Mutating a minibinder against a phosphoesterase

The starting design was a helical minibinder of 64 residues, modelled with its second and third helices resting against a phosphoesterase. All structures and binding outcomes described here came from computation, not from measurement.

Target sequence: MLIGVVSDTHGFYDPRVPPLLDGVEHILHAGDIGTGGIIEQLSETAPVTAVRGNNDREGPESLYPEVETIQLGGCRIYLTHIVKVPKEGDTAGLSPYLEAGADVVVYGHSHTAFHEDRGPLKFFNPGAAGKRRFKLVPSIGLLDVGEAGVEGRILVL

Starting binder sequence: QRYGNFSEEEIEVIVKRLMGRYPRYKNAQIFVELYNILRREGVRLTNRERRDLYQLVKRIIAAQ

Structure prediction before any mutation:
């Protein structure tokens, strides 16, 4: 099952995004959505599950939950905006995600693409899809999910 | 249920041994130690098997 992952749009809907999401069956938005109908526009491509970010404090975007858990393609996805990824060997830091039954933790906030394993869990940040800021290259993610596991890709915009 | 070539009874033996070795470890820490042992033994778990194994560990710990 192919899933699109977008984060930190900050009110900018990049026209390069929809073609890169062709064929996805679902879209995750990891927060800091911003105003301007971002979720509605993404929904033209596929169903969207979204969480609010630390900047989604007022208006319709503030109504999304801080945490969302969704099952797609035999994979349980824990979606939230801010994650401090546990260091390798910090097994106590995995407890909240293991208790939630997560297979992958999807997050944003840092504007830095990231996908690494920590024990049995994958941590995945698609990077920021908003307007380019200094040296941070905008990106989105793709997750290919199944009962046997999860594969992530970062797509530079 | 089996986890690779390990029965649930063999898993229980391993979990109890880990609890004795790490008396301050809680559910997640015991589970990760067990997961690492199984992976070193060549066991590959599906997502469902991994979630089922975590619940089994919790039940074993709760029964002590």
């Amino acid at each position: 099952m192919l899933i699109g992952v977008v984060s930190d749009t900050h009110g900018f809907y990049d026209p390069r995004v929809p073609p890169l999401l062709d064929g996805v069956e679902h879209i995750l938005h990891a927060g800091d959505i911003g105003t301007g109908g971002i979720i509605e526009q993404l929904s033209e491509t596929a169903p969207v599950t979204a969480v609010r970010g630390n900047n989604d404090r007022e208006g319709p975007e503030s109504l999304y939950p801080e945490v969302e858990t969704i099952q797609l393609g035999g994979c349980r996805i824990y979606l939230t905006h801010i994650v401090k990824v546990p260091k390798e060997g910090d097994t106590a830091g995995l407890s909240p995600y293991l208790e939630a039954g997560a297979d992958v933790v999807v997050y944003g906030h840092s504007h830095t693409a990231f996908h690494e394993d920590r024990g049995p869990l994958k941590f995945f940040n698609p990077g920021a899809a908003g307007k380019r800021r200094f040296k941070l290259v905008p990106s989105i993610g793709l997750l290919d999910v199944g009962e046997a596991g999860v594969e992530g890709r970062i797509l530079v915009l | 249920q089996r986890y690779g070539n390990f029965s649930e009874e063999e898993i229980e033996v391993i979990v109890k041994r880990l609890m004795g070795r790490y008396p301050r470890y809680k559910n997640a820490q015991i589970f990760v130690e067990l997961y690492n042992i199984l992976r070193r033994e060549g066991v590959r778990l599906t997502n469902r098997e991994r979630r089922d194994l975590y619940q089994l560990v919790k039940r074993i710990i709760a029964a002590q």

The binder's second helix supplied packing contacts, lying against a helical stretch of the target at T91, A92, S95 and L98 and reaching the target's loop residue P120. The third helix was more polar, forming salt bridges with the target's E99 and D103 and hydrogen bonds with the backbone of nearby target loops. Each step below mutated the parent, meaning the best design up to that point.

The first step was N47M, in the third helix, where the asparagine had hydrogen-bonded to the target backbone at G74, G146 and E147. The mutation was predicted to destabilize the complex. No reliable binding pose emerged, probably because methionine lacks the amide that made those side-chain hydrogen bonds.

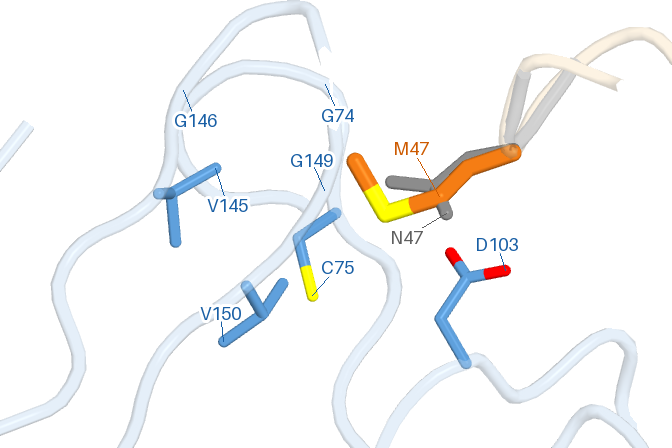
N47M near target G74, D103 and G146, with the old side chain in gray, the new one in orange and target residues in blue. Here and below, any dashes link polar atoms that lie close in one sampled model; the text counts only contacts that most of the models share.

Step two combined Y35F in the second helix with Y54V in the third. Y35 had rested on target P120, while Y54 had lain against target L98 and E99 and hydrogen-bonded to the latter. The pair underperformed badly in silico and could not be placed with confidence. Losing both hydroxyls and one ring may have mattered, but the effects could not be separated.

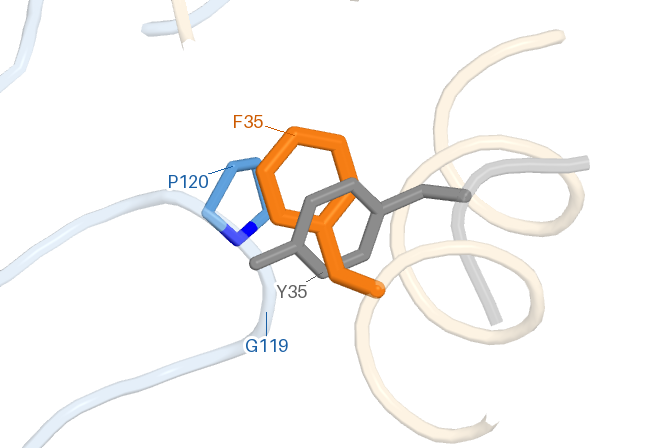
Y35F beside target G119 and P120.

Step three paired N27S, at a second-helix position that only grazed target E99, with N47F, at the asparagine bonded to the target's loops. This was expected to reduce affinity. S27 made no lasting contact. F47 packed against target C75, D103 and E147 through V150, and binder R50 gained a hydrogen bond to the backbone of target A148. However, the asparagine's hydrogen bonds vanished, binder T46 and R48 let go of target E147, and R50 left target P120. The new packing apparently did not repay those losses.

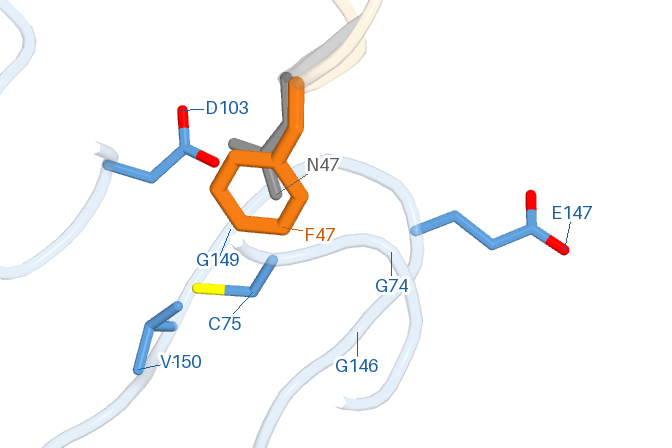
N47F among target C75, D103, E147, G149 and V150.

Step four introduced R50V and Y54H in the third helix. R50 had formed a salt bridge with target D103 and a hydrogen bond to the backbone of A102, and Y54 had covered target L98 and E99. The modelled interface deteriorated sharply, leaving no dependable pose. Valine has neither the reach nor the charge of arginine, a plausible cause, although the histidine may have contributed.

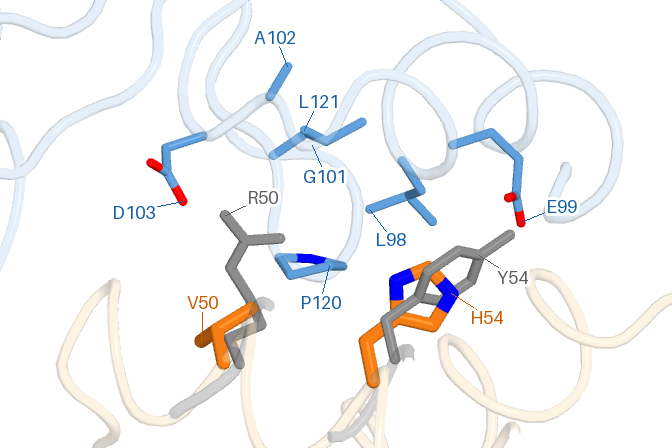
R50V and Y54H with target L98, E99, A102 and D103.

Step five, N47Y, put tyrosine where asparagine had bonded to the target's loop backbone. It was predicted to be very harmful, and the binder's placement became uncertain. As with methionine and phenylalanine, a larger side chain seemed a poor substitute for a compact amide that can both donate and accept hydrogen bonds.

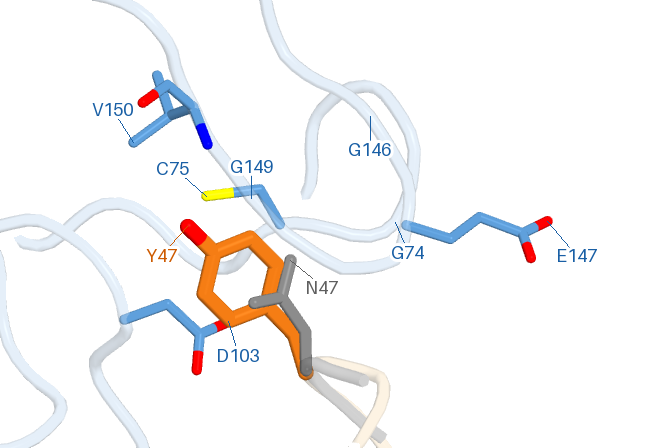
N47Y near target G74, D103, G146 and E147.

Step six was R51E, at a third-helix arginine that had touched target G101 and formed a salt bridge with D103. The mutation was expected to reduce affinity greatly. No convincing pose remained, most likely because the glutamate put a negative charge beside the target's acidic D103.

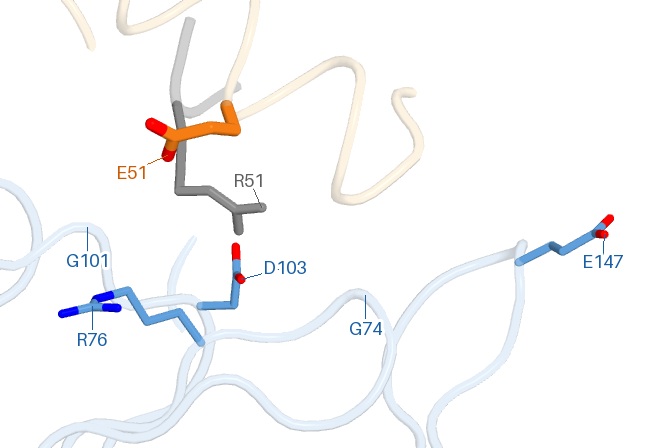
R51E with target R76, G101 and D103.

In step seven, Y35L exchanged the ring on target P120 for a branched aliphatic side chain. It was predicted to destabilize the complex severely, with no clear binding mode. Aromatic faces often stack well on proline, and leucine may have offered too little flat surface.

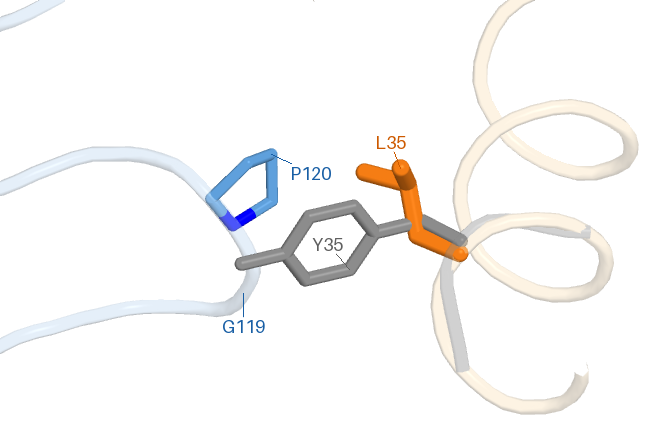
Y35L laid onto the parent's pose, beside target G119 and P120.

Step eight made two mutations in the second helix, A28V and F31A, where A28 had touched target S95 and F31 had leaned on target L98. The variant heavily underperformed its parent in silico and had no trustworthy pose. Valine may have crowded the target helix, alanine may have left L98 uncovered, or both.

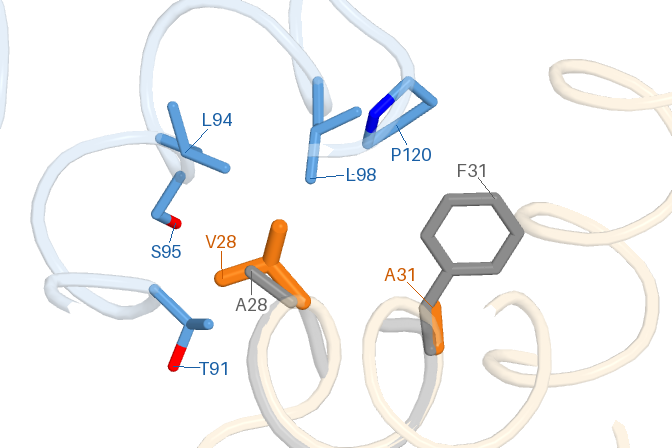
A28V and F31A laid onto the parent's pose, near target S95 and L98.

Step nine tried Q29D and F31H on the same helix. Q29 had packed against target T91 and A92, and F31 against target L98. Together they were predicted to be highly harmful, and the docking was unresolved. A short acid and a more polar ring perhaps suited these packing sites poorly, though neither was tested alone.

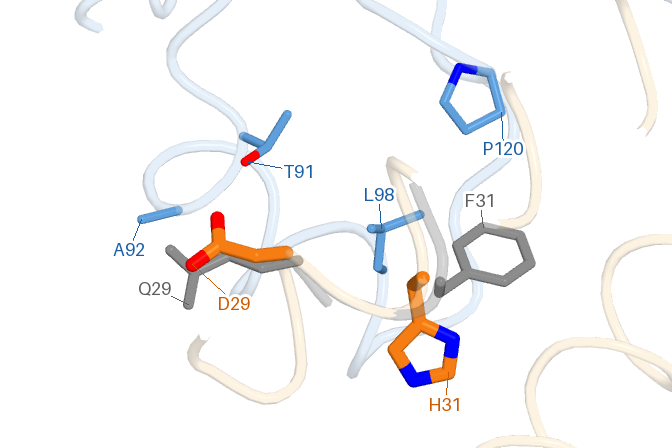
Q29D and F31H superimposed on the parent's pose, with target T91, A92 and L98.

Step ten, R50Y, replaced the arginine that engaged target A102, D103 and P120. The modelled interface deteriorated greatly, and no new contacts could be assigned with confidence. Like valine earlier, tyrosine could not form the salt bridge, which suggested that this site needed positive charge more than bulk.

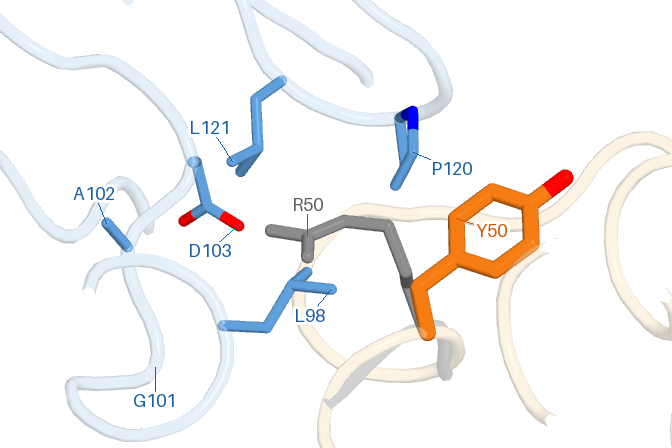
R50Y laid onto the parent's pose, near target A102, D103 and P120.

Step eleven joined V32Y, at a second-helix contact with target T91, to Y54F, which removed the hydroxyl from the tyrosine bonded to target E99. The combination was expected to reduce affinity, and its pose was uncertain. Crowding at position 32 and the missing hydrogen bond were both reasonable explanations.

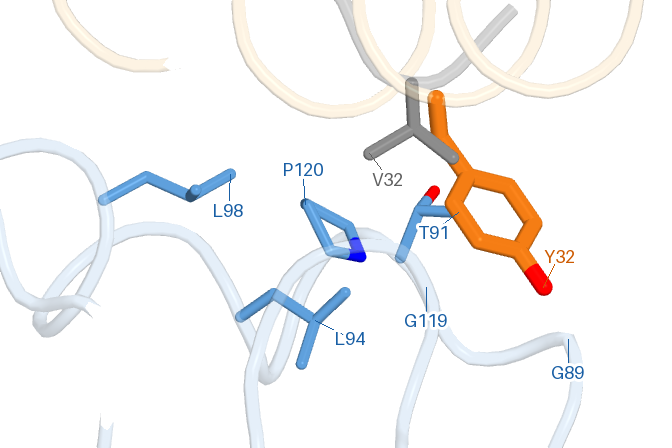
V32Y with target T91, L94, L98 and P120.

Step twelve combined A28H and Y35F, whose original residues had touched target S95 and P120 respectively. The pair was predicted to destabilize the complex strongly, and no well-defined arrangement emerged. Histidine may have been too large for the alanine's place. Y35F again came with a partner, so its own effect stayed unknown.

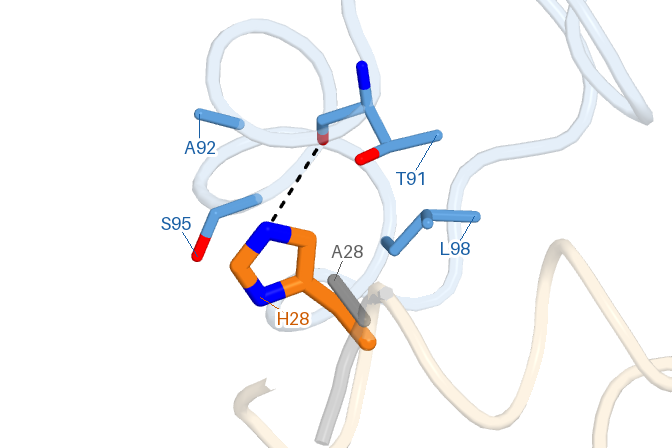
A28H near target T91, A92, S95 and L98.

Step thirteen was Y35W, another replacement for the tyrosine on target P120. It far outperformed the starting design in silico and became the new parent. W35 kept the contact with P120 and also reached target G119. Set beside the leucine result, this suggested that the loop favored a broad aromatic face, and that the tyrosine hydroxyl was dispensable when the larger ring was present.

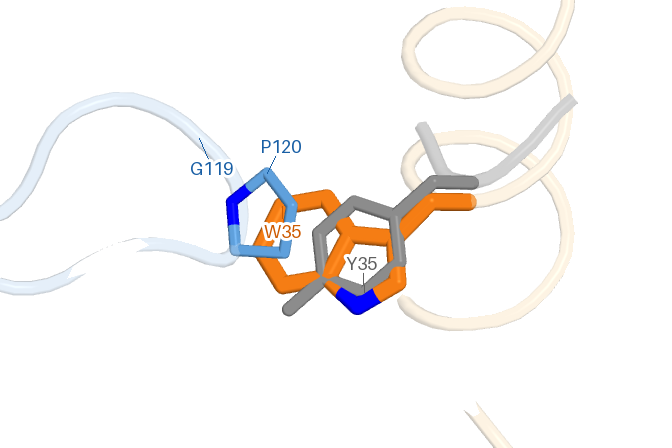
Y35W beside target G119 and P120.

Step fourteen added N5Q, in a loop near the binder's N terminus, and E10D, in its first helix. Neither original residue had been in steady contact with the target. The pair was predicted to be helpful and was carried forward with W35. The new residues made no steady contact either, so the interface did not explain the gain.

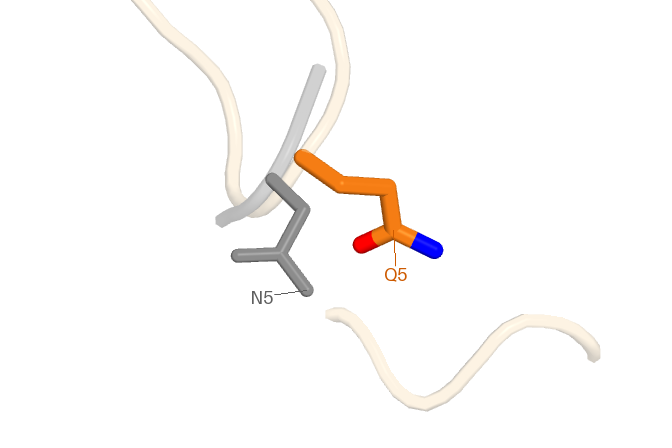
N5Q, with no target residue near enough to be drawn.

Step fifteen brought in R21K and T46L. R21, in the first helix, had no lasting target contact, while T46, in the loop before the third helix, packed against and hydrogen-bonded to target E147 in this parent. The mutations were expected to enhance affinity, and both were kept. K21 stayed off the interface, and L46 lay against target E147 and A148. The threonine's hydrogen bond was lost, as was the one from binder R48's backbone to E147. Wider nonpolar packing may have outweighed those bonds, though a contribution from K21 could not be excluded.

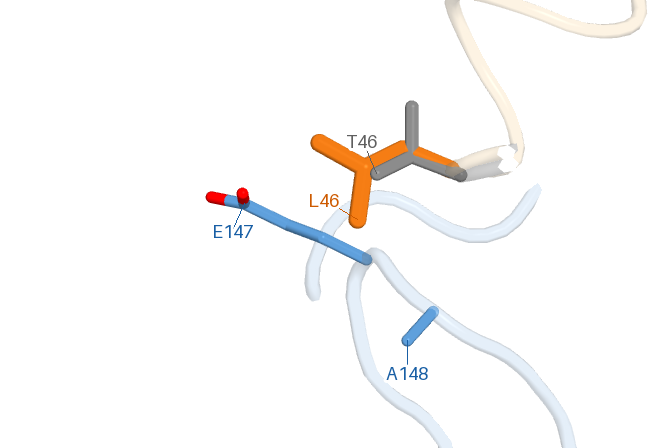
T46L beside target E147 and A148.

Step sixteen, Q29Y, changed the glutamine lying against target T91 and A92. The modelled interface deteriorated, and the parent was retained. Y29 touched T91 but no longer A92, while binder K58 gained packing against target E99. The rigid ring probably followed the target helix less well than the flexible glutamine had.

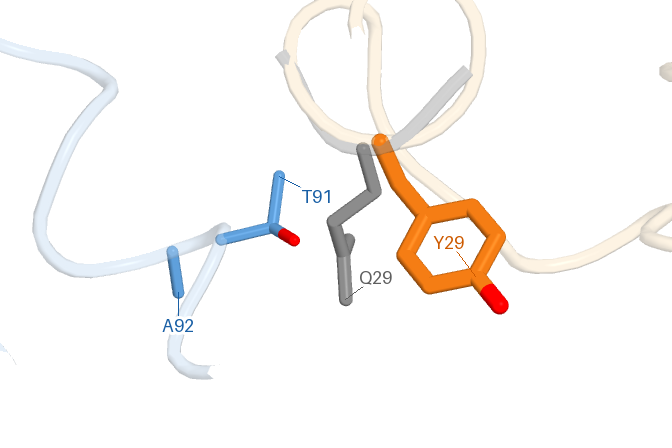
Q29Y beside target T91 and A92.

Step seventeen was Y54S, at the tyrosine that covered target L98 and hydrogen-bonded to E99. It was predicted to be very harmful and was not kept. S54 had no steady contact with the target. Binder Q29 gained a hydrogen bond to target T91, and binder R48 a backbone hydrogen bond and a salt bridge to target E147, but these apparently could not compensate for a side chain too short to span the gap.

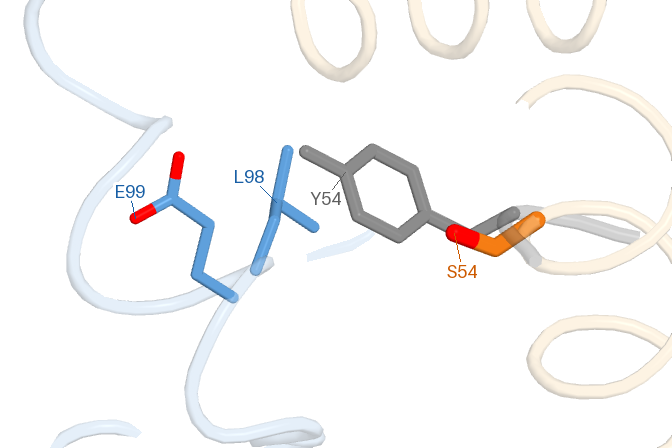
Y54S near target L98 and E99.

The best design overall came from step fifteen and carried N5Q, E10D, R21K, Y35W and T46L. It far outperformed the starting design in silico, and its interface was predicted with confidence.

Final binder sequence: QRYGQFSEEDIEVIVKRLMGKYPRYKNAQIFVELWNILRREGVRLLNRERRDLYQLVKRIIAAQ

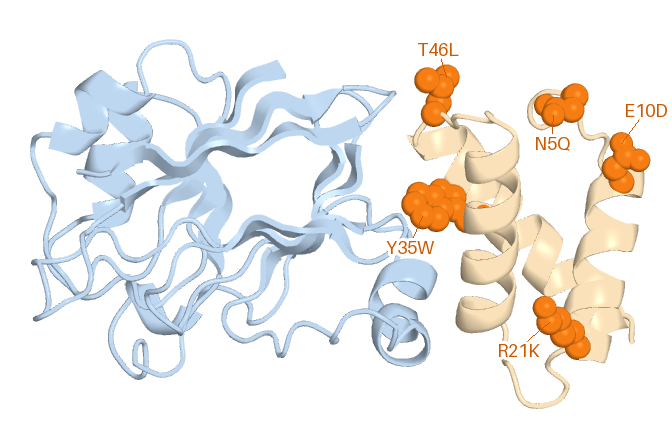
The final complex, with the target in pale blue, the binder in pale orange and side chains that differ from the start as orange spheres.

Against this target, the predictions favored a packing face on the binder's second helix, with a large aromatic at position 35 covering target G119 and P120. Tryptophan there was the only mutation predicted to help on its own, whereas leucine fared much worse. The rest of that face kept a small A28 on target S95, a flexible Q29 on T91 and A92, and hydrophobic F31 and V32 on L98 and T91 respectively. The evidence for positions 28, 31 and 32 came only from paired mutations, as did the support for leucine at loop position 46, beside target E147 and A148.

On the third helix, the predictions favored keeping the polar contacts: a compact amide at N47 for the target's loop backbone, positive R50 and R51 around target D103, and the ring and hydroxyl of Y54 against target L98 and E99. Binder K58 also paired with E99 but was never varied. The changes to avoid, by these predictions, were bulky replacements at 47, loss or reversal of charge at 50 and 51, a small side chain at 54 and tyrosine at 29.